User: Which surface of Sel1, a protein from Stappiaceae, does this nanobody cover?

Target: MARYEVHSEELAGFGESQMSADILFQMGLDSACGRNGFTDLVTAHKWFNIAALKGNKAAVQYRKEISDEMTREEIAEAQRSAREWLSMH

Starting nanobody: QVQLQESGGGLVQAGGSLRLSCAASGRTSSTFTTGWFRQAPGKEREFVAAILLRSGITNYADSVKGRFTISRDNAKNTVYLQMNSLKPEDTAVYYCAAVASSSGGRRTRYWGQGTQVTVSS

The predicted pose of the binder on its target:
Amino acid sequence: MARYEVHSEELAGFGESQMSADILFQMGLDSACGRNGFTDLVTAHKWFNIAALKGNKAAVQYRKEISDEMTREEIAEAQRSAREWLSMH
Amino acid sequence: QVQLQESGGGLVQAGGSLRLSCAASGRTSSTFTTGWFRQAPGKEREFVAAILLRSGITNYADSVKGRFTISRDNAKNTVYLQMNSLKPEDTAVYYCAAVASSSGGRRTRYWGQGTQVTVSS
Repeated sequence: MARYEVHSEELAGFGESQMSADILFQMGLDSACGRNGFTDLVTAHKWFNIAALKGNKAAVQYRKEISDEMTREEIAEAQRSAREWLSMH
Repeated sequence: QVQLQESGGGLVQAGGSLRLSCAASGRTSSTFTTGWFRQAPGKEREFVAAILLRSGITNYADSVKGRFTISRDNAKNTVYLQMNSLKPEDTAVYYCAAVASSSGGRRTRYWGQGTQVTVSS
């Protein structure tokens, strides 16, 4: 199974708020690497947390690596935001 | 302040390769990430690839995955974009962009002047 296959969840209007762990991981990469023109490590950490919980193993390592660039306050905020997101989904 | 200088653009036949370079100078120690964007005539500027300079974590636009590779040489303050299997739709001005942090926690984005890549059939 190809890991780079585009999931139609983003295009087909699945109606569910459930996102795959791989989509969440990509959202983390987008936030960390400045895809929209800004780097936001708090948001990246949040998405890597959720992706890891949903089974994306790369997110565990990437979360660890970006944590070395974050303050404790930033990590705490990312964790709080992840908990809030999970409580709604 | 950070200055970015792109190089390596040019004319190449479809299927060919080019390597772009983005050399940073000035206060480069605070630079966190560097990436590439491109703008074709009549289109909006679009993301191509980016790299976190310390960790080496990369991100790619879907249209270039498997063909382009971003890398860095931190000793030279330079980021590279290796572009393989080039297609006419890769024709664009390629811009290097970097994000740097200040002591106040602000992040500032810097842009290079752009380098033209033209892919002919």

Reply: It covers the target's loop from Cys33 to Thr39 and nearby helical residues, including Gln26, Leu29, Asp30, Leu41, Tyr62, Glu65 and Glu69. Numbering runs sequentially along each chain, without an antibody scheme. All structures and outcomes here are computed predictions about the interface, not measurements.

User: With the starting nanobody as the reference, what does p.Thr33Ile/p.Val99His do?

Reply: The modelled interaction gets weaker. Thr33 in CDR1 and Val99 in CDR3 both graze the target's Thr39, and the candidate has no reliable placement. The larger side chains may crowd the loop.

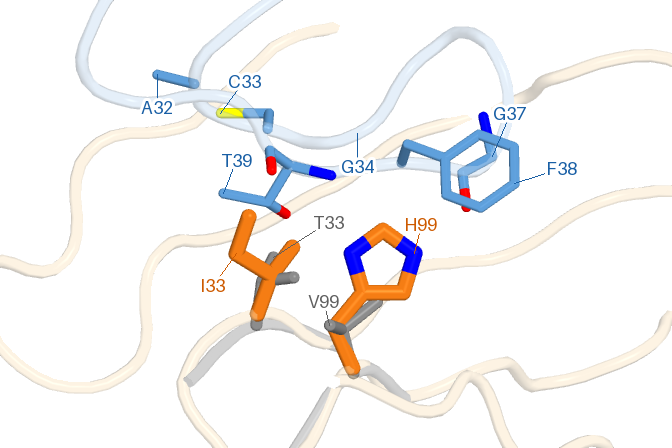
Overlay of p.Thr33Ile/p.Val99His near target Cys33 and Thr39, with old side chains gray, new ones orange and target residues blue. Throughout, dashed lines are the polar contacts of just the one model drawn; the text follows the consensus of the predictions, so the two can differ.

User: What about p.Arg54Trp/p.Asn59Gln, both in CDR2?

Reply: It is expected to hurt badly. Arg54 lies against the target's Glu69, while Asn59 hydrogen-bonds to target Gln26 and Asp30 and touches Leu29 and Cys33. The candidate's pose is uncertain, but glutamine's extra length could misalign those bonds, and tryptophan removes a positive charge beside an acid.

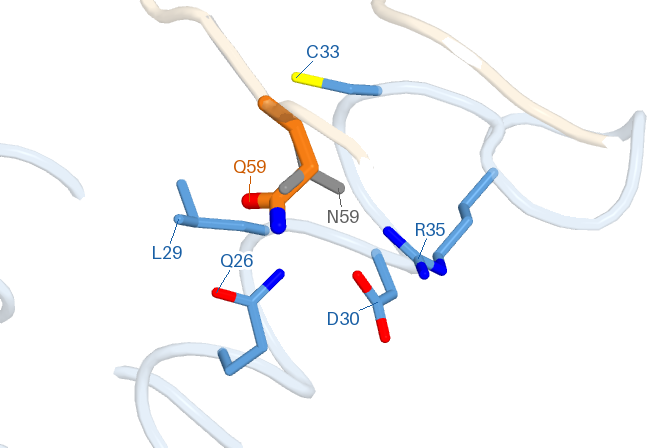
Overlay of p.Asn59Gln near target Gln26, Leu29 and Asp30.

User: And p.Arg54Lys/p.Asn59Arg?

Reply: This candidate is inferior by the score, with no dependable pose. Lysine keeps the charge near the target's Glu69. Arginine could in principle pair with target Asp30, but may be too long for the space asparagine fills.

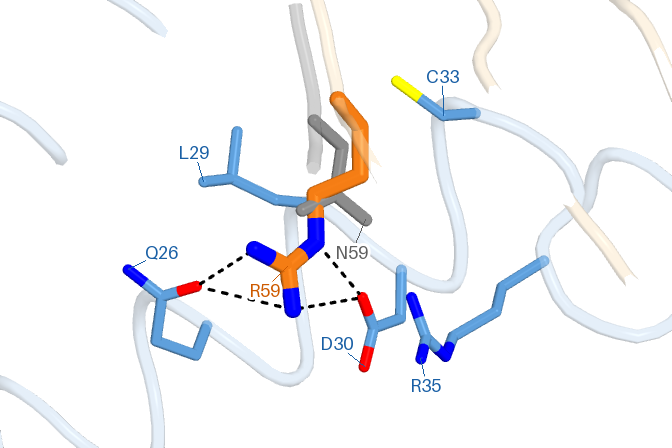
The p.Asn59Arg mutation near target Gln26, Asp30 and Arg35.

User: How does p.Phe32Trp/p.Arg107Leu fare?

Reply: The predicted effect is strongly negative. In the reference, Phe32 of CDR1 rests on the target's Thr39, Leu41 and Glu69, and Arg107 of CDR3 brushes the first two. No pose is trustworthy afterward, so a bulkier ring and a lost polar group are both possible causes.

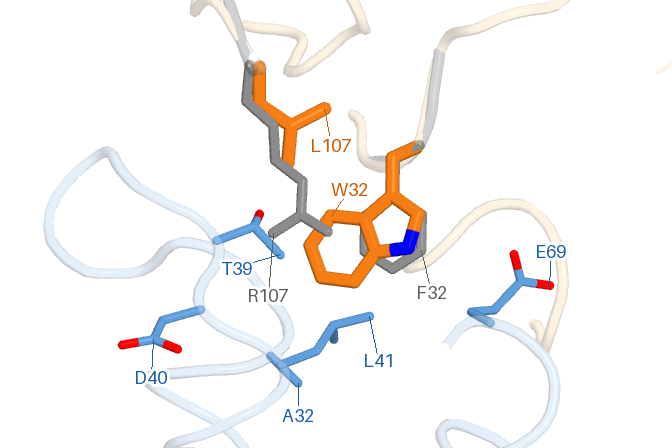
Overlay of p.Phe32Trp/p.Arg107Leu near target Thr39, Leu41 and Glu69.

User: What happens with p.Asn59Trp/p.Arg109Gly?

Reply: The modelled interaction gets much weaker, and the placement is unresolved. Tryptophan is unlikely to reproduce Asn59's hydrogen bonds. In CDR3, glycine removes the side chain of Arg109, which touches the target's Gly37 and bonds to its backbone.

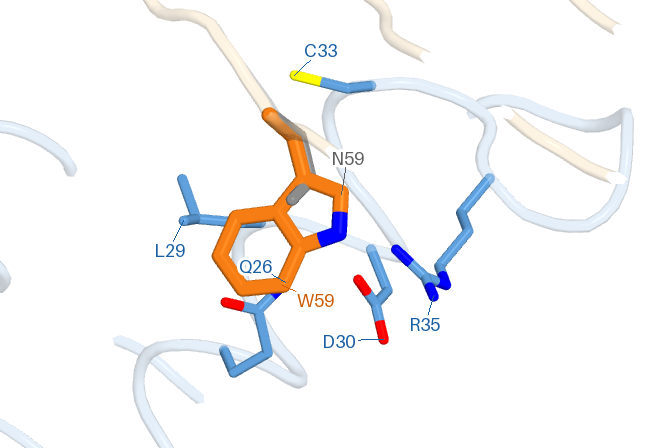
Overlay of p.Asn59Trp near target Gln26, Asp30 and Cys33.

User: What of p.Phe32Asn/p.Leu52Lys?

Reply: By the score it is far inferior. Leu52 in CDR2 sits against the target's Ala32 and Cys33. Making both it and Phe32 polar plausibly costs hydrophobic contact, though the model cannot place this candidate with confidence.

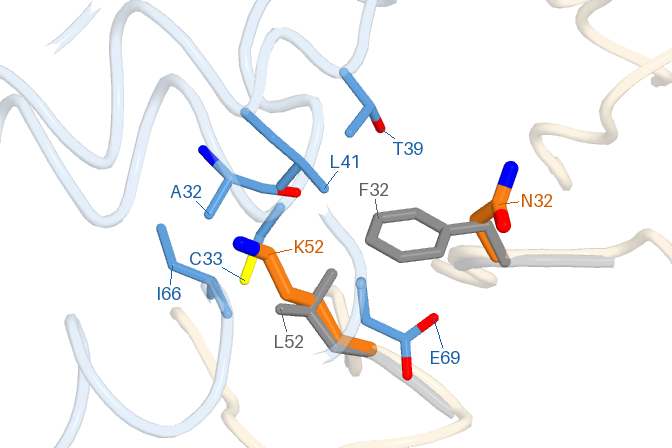
Overlay of p.Phe32Asn/p.Leu52Lys near target Ala32, Cys33 and Leu41.

User: How about p.Arg54Lys/p.Val99Asp?

Reply: The modelled interaction gets stronger, and this becomes the reference. Where valine only grazes the target's Thr39, Asp99 hydrogen-bonds to its side chain and backbone. Lys54 keeps the contact with target Glu69. The binder's Thr33 also gains a bond to Thr39, and Arg109 reaches target Gly34 and Phe38, although Ser55 leaves target Glu65.

Aspartate's acceptors seem well suited to this loop, but neither mutation is isolated. Lysine's tolerance here suggests that Arg59 explains the earlier p.Arg54Lys/p.Asn59Arg result.

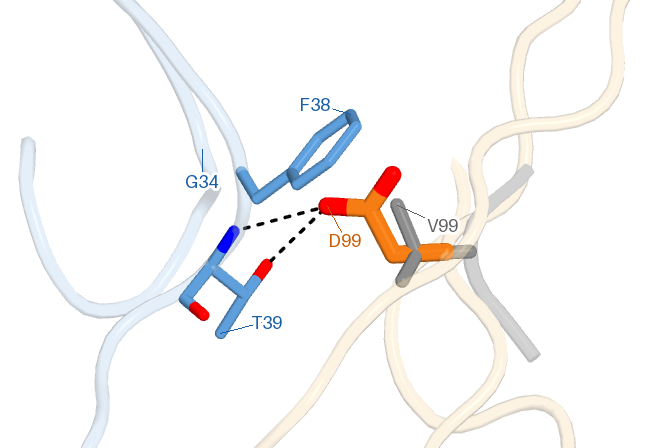
The p.Val99Asp mutation near target Gly34, Phe38 and Thr39.

User: What does p.Gly105Asn/p.Arg109Gln do in CDR3?

Reply: It is expected to hurt. Gln109 gives up arginine's bonds to the backbone of target Gly34 and Gly37 and only skims Phe38. Asn105 finds target Thr71, where glycine has no steady partner, and Lys54 forms a salt bridge with target Asp68. Those gains apparently cannot offset the looser hold on the loop, where the binder's Thr33 and Leu52 also lose contacts.

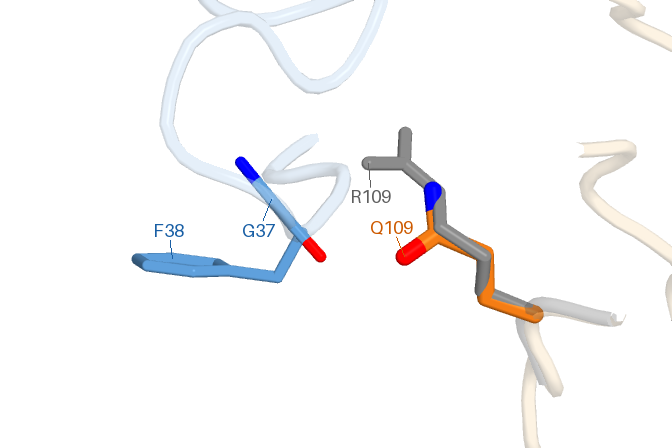
Overlay of p.Arg109Gln near target Gly37 and Phe38.

User: And p.Phe32Ala/p.Asp99Val?

Reply: Its predicted effect is negative. Alanine loses the ring's contact with the target's Thr39. Valine still touches that threonine but cannot replace aspartate's hydrogen bonds, and the binder's Arg107 loses its bond to the Thr39 backbone too. Either mutation could be responsible.

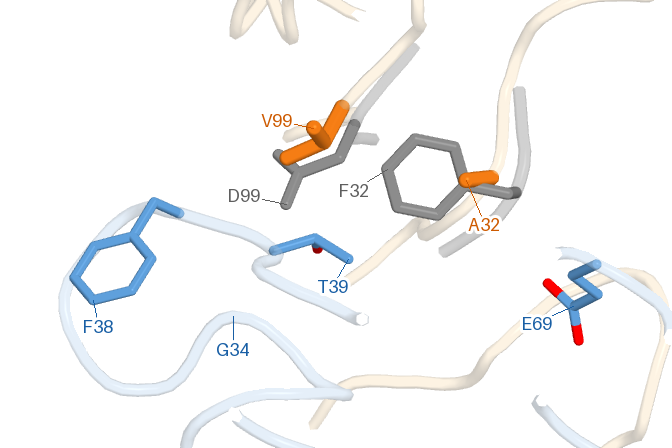
The p.Phe32Ala/p.Asp99Val mutations near target Phe38, Thr39 and Glu69.

User: What comes of p.Ile57Leu/p.Thr58Ile in CDR2?

Reply: The modelled interaction weakens. Leu57 keeps isoleucine's contact with the target's Tyr62 and adds Gln61, while Ile58 loses threonine's faint touch on target Leu29. The pose shifts: the binder gains contacts with target Glu65 and Glu69, but its Thr33 leaves Cys33 and Thr39, and framework Phe47 leaves target Arg35. Trading loop for helix appears unfavorable.

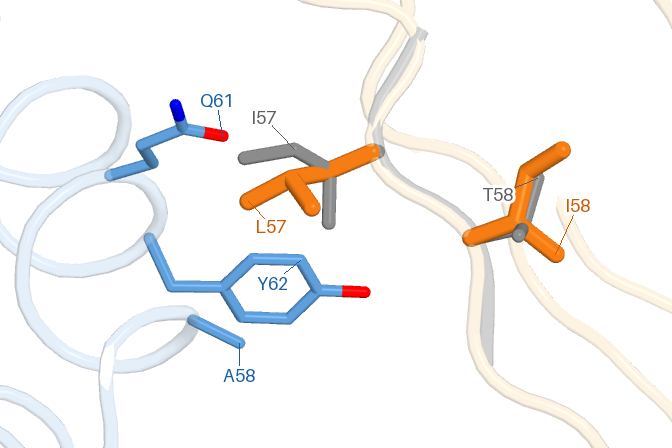
Overlay of p.Ile57Leu/p.Thr58Ile near target Gln61 and Tyr62.

User: What about p.Thr58Met/p.Asn59Tyr?

Reply: This is expected to hurt considerably, and no reliable pose emerges. Thr58 hardly meets the target, so suspicion falls on replacing Asn59, whose compact amide bridges target Gln26 and Asp30, with a large ring.

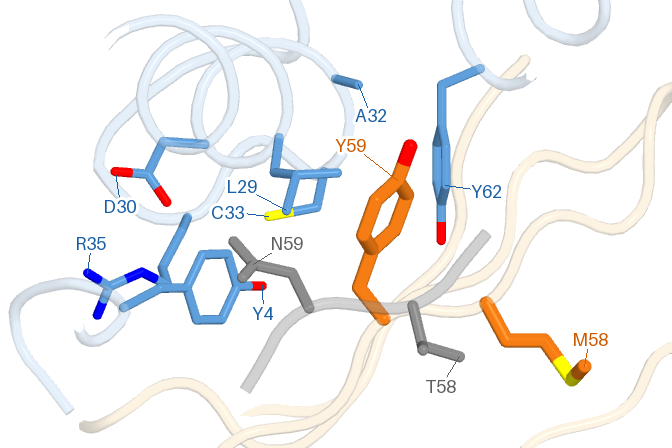
The p.Thr58Met/p.Asn59Tyr mutations near target Leu29, Asp30 and Cys33.

User: How does p.Thr108Lys/p.Arg109Leu compare?

Reply: It is superior by the score and takes over as the reference. Leu109 gives up arginine's backbone bonds but lies against the target's Gly37 and Phe38. Lys108 brushes Phe38, where threonine has no steady contact. The binder's Ile57 replaces Leu52 against target Cys33, and Asp99 keeps its bond to the Thr39 backbone while losing the one to the side chain.

Covering Phe38 may matter more than the lost bonds, which would fit the results with glycine and glutamine at 109, though Lys108 may contribute.

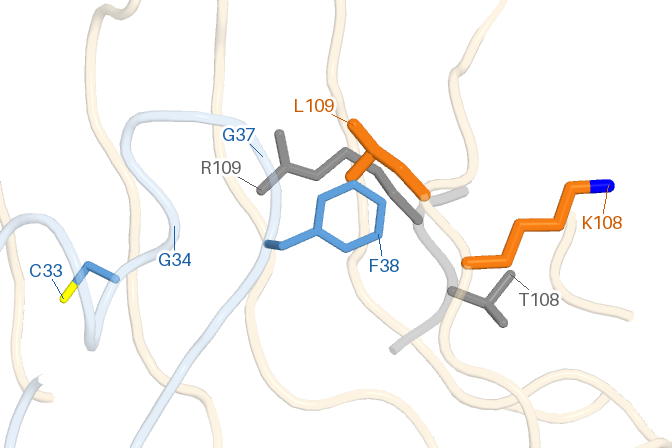
The p.Thr108Lys/p.Arg109Leu mutations near target Gly37 and Phe38.

User: What does p.Ser55Lys/p.Ile57Arg do?

Reply: The modelled interaction becomes far weaker. Ser55 in CDR2 skims the target's Glu65 and Glu69, so positive charge might seem attractive. However, arginine replaces an isoleucine nestled against target Cys33 and Tyr62, possibly spoiling a hydrophobic fit. The candidate's placement is too uncertain to tell.

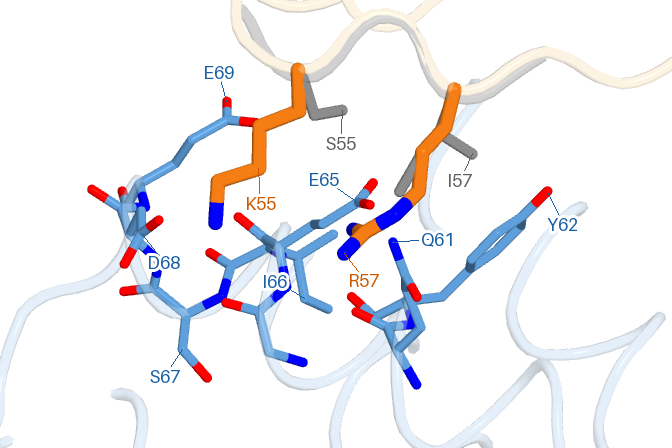
Overlay of p.Ser55Lys/p.Ile57Arg near target Tyr62, Glu65 and Glu69.

User: And p.Leu52Ile/p.Asp99Leu?

Reply: The predicted effect is heavily negative, without a dependable pose. In the reference, Leu52 touches the target's Leu41 and Glu69, and isoleucine's different branching may fit poorly. Leucine at 99 also lacks the carboxylate of an aspartate that bonds to the target's Thr39 backbone.

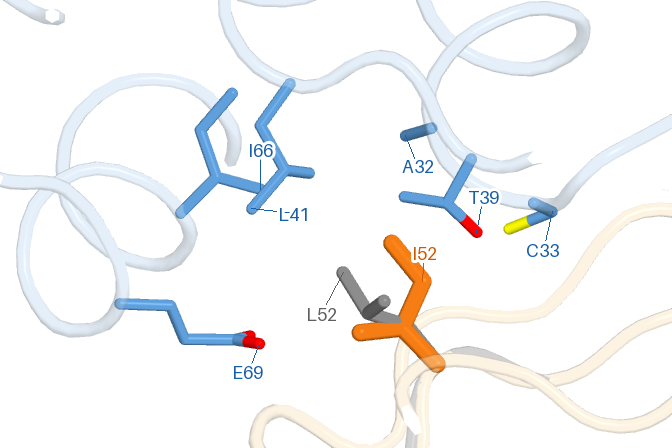
Overlay of p.Leu52Ile near target Ala32, Leu41 and Glu69.

User: What about p.Arg107Gln?

Reply: It is expected to help, and this candidate is now the reference. Glutamine keeps arginine's hydrogen bond to the target's Thr39 backbone and adds contact with Phe38, while the binder's Phe32 settles against Thr39. This mutation comes alone, so it earns the credit. A shorter, neutral side chain probably fits the loop more closely while still supplying the bond.

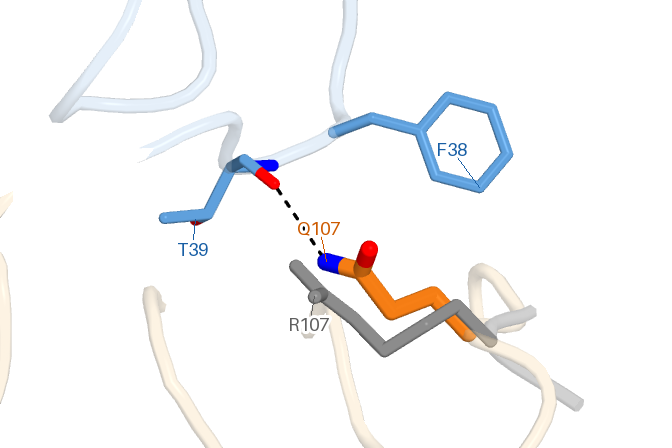
The p.Arg107Gln mutation near target Phe38 and Thr39.

User: How does p.Leu52Arg/p.Asp99Lys fare?

Reply: The score puts it far below the reference. Arg52 turns leucine's contact with the target's Glu69 into a salt bridge, touches Cys33 and bonds to the Ala32 backbone. But Lys99 only skims the loop, losing aspartate's bond to Thr39 and close contact with Phe38. The binder's Thr33 loses its bonds to target Ala32 and Thr39, and Leu109 leaves target Gly37. The salt bridge apparently cannot compensate.

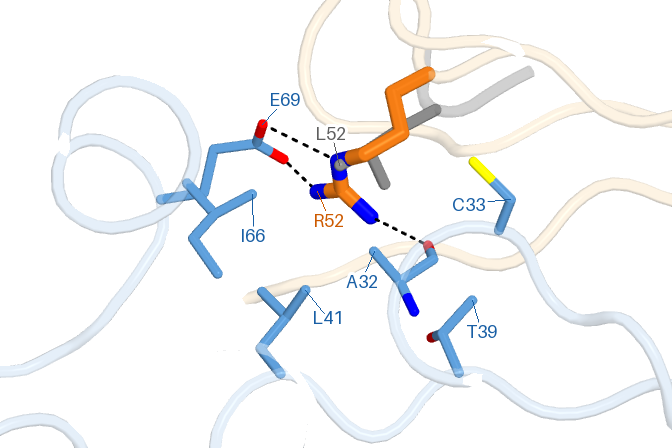
The p.Leu52Arg mutation near target Ala32, Cys33 and Glu69.

User: Which design is best overall?

Reply: The one carrying p.Arg54Lys/p.Val99Asp/p.Arg107Gln/p.Thr108Lys/p.Arg109Leu. It is far superior to the start by the score, and its predicted interface is confident.

Final nanobody: QVQLQESGGGLVQAGGSLRLSCAASGRTSSTFTTGWFRQAPGKEREFVAAILLKSGITNYADSVKGRFTISRDNAKNTVYLQMNSLKPEDTAVYYCAADASSSGGRQKLYWGQGTQVTVSS

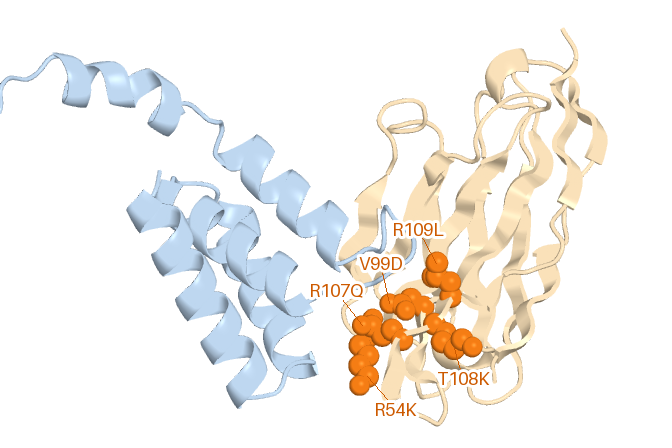
The whole final complex, with the target pale blue, the binder pale orange and side chains that differ from the start as orange spheres.

User: What does this target want from a binder?

Reply: The predictions favor a close hold on the target's Cys33 to Thr39 loop. Compact polar side chains at binder Thr33, Asp99 and Gln107 hydrogen-bond to Thr39, with Phe32 alongside. Hydrophobic Leu109 covers target Gly37 and Phe38, and framework Phe37 and Phe47 rest against target Arg35.

In CDR2, they favor the short amide of Asn59 facing target Gln26 and Asp30, nonpolar Ala50 and Ile57 against target Cys33, and Leu52 and positively charged Lys54 beside target Glu69.

They disfavor longer or bulkier residues at binder position 59, replacing Phe32, Leu52, Ile57 or Asp99, and gaining helix contacts or salt bridges at the loop's expense. Those cautions are inferences, since each rests on mutations made in pairs.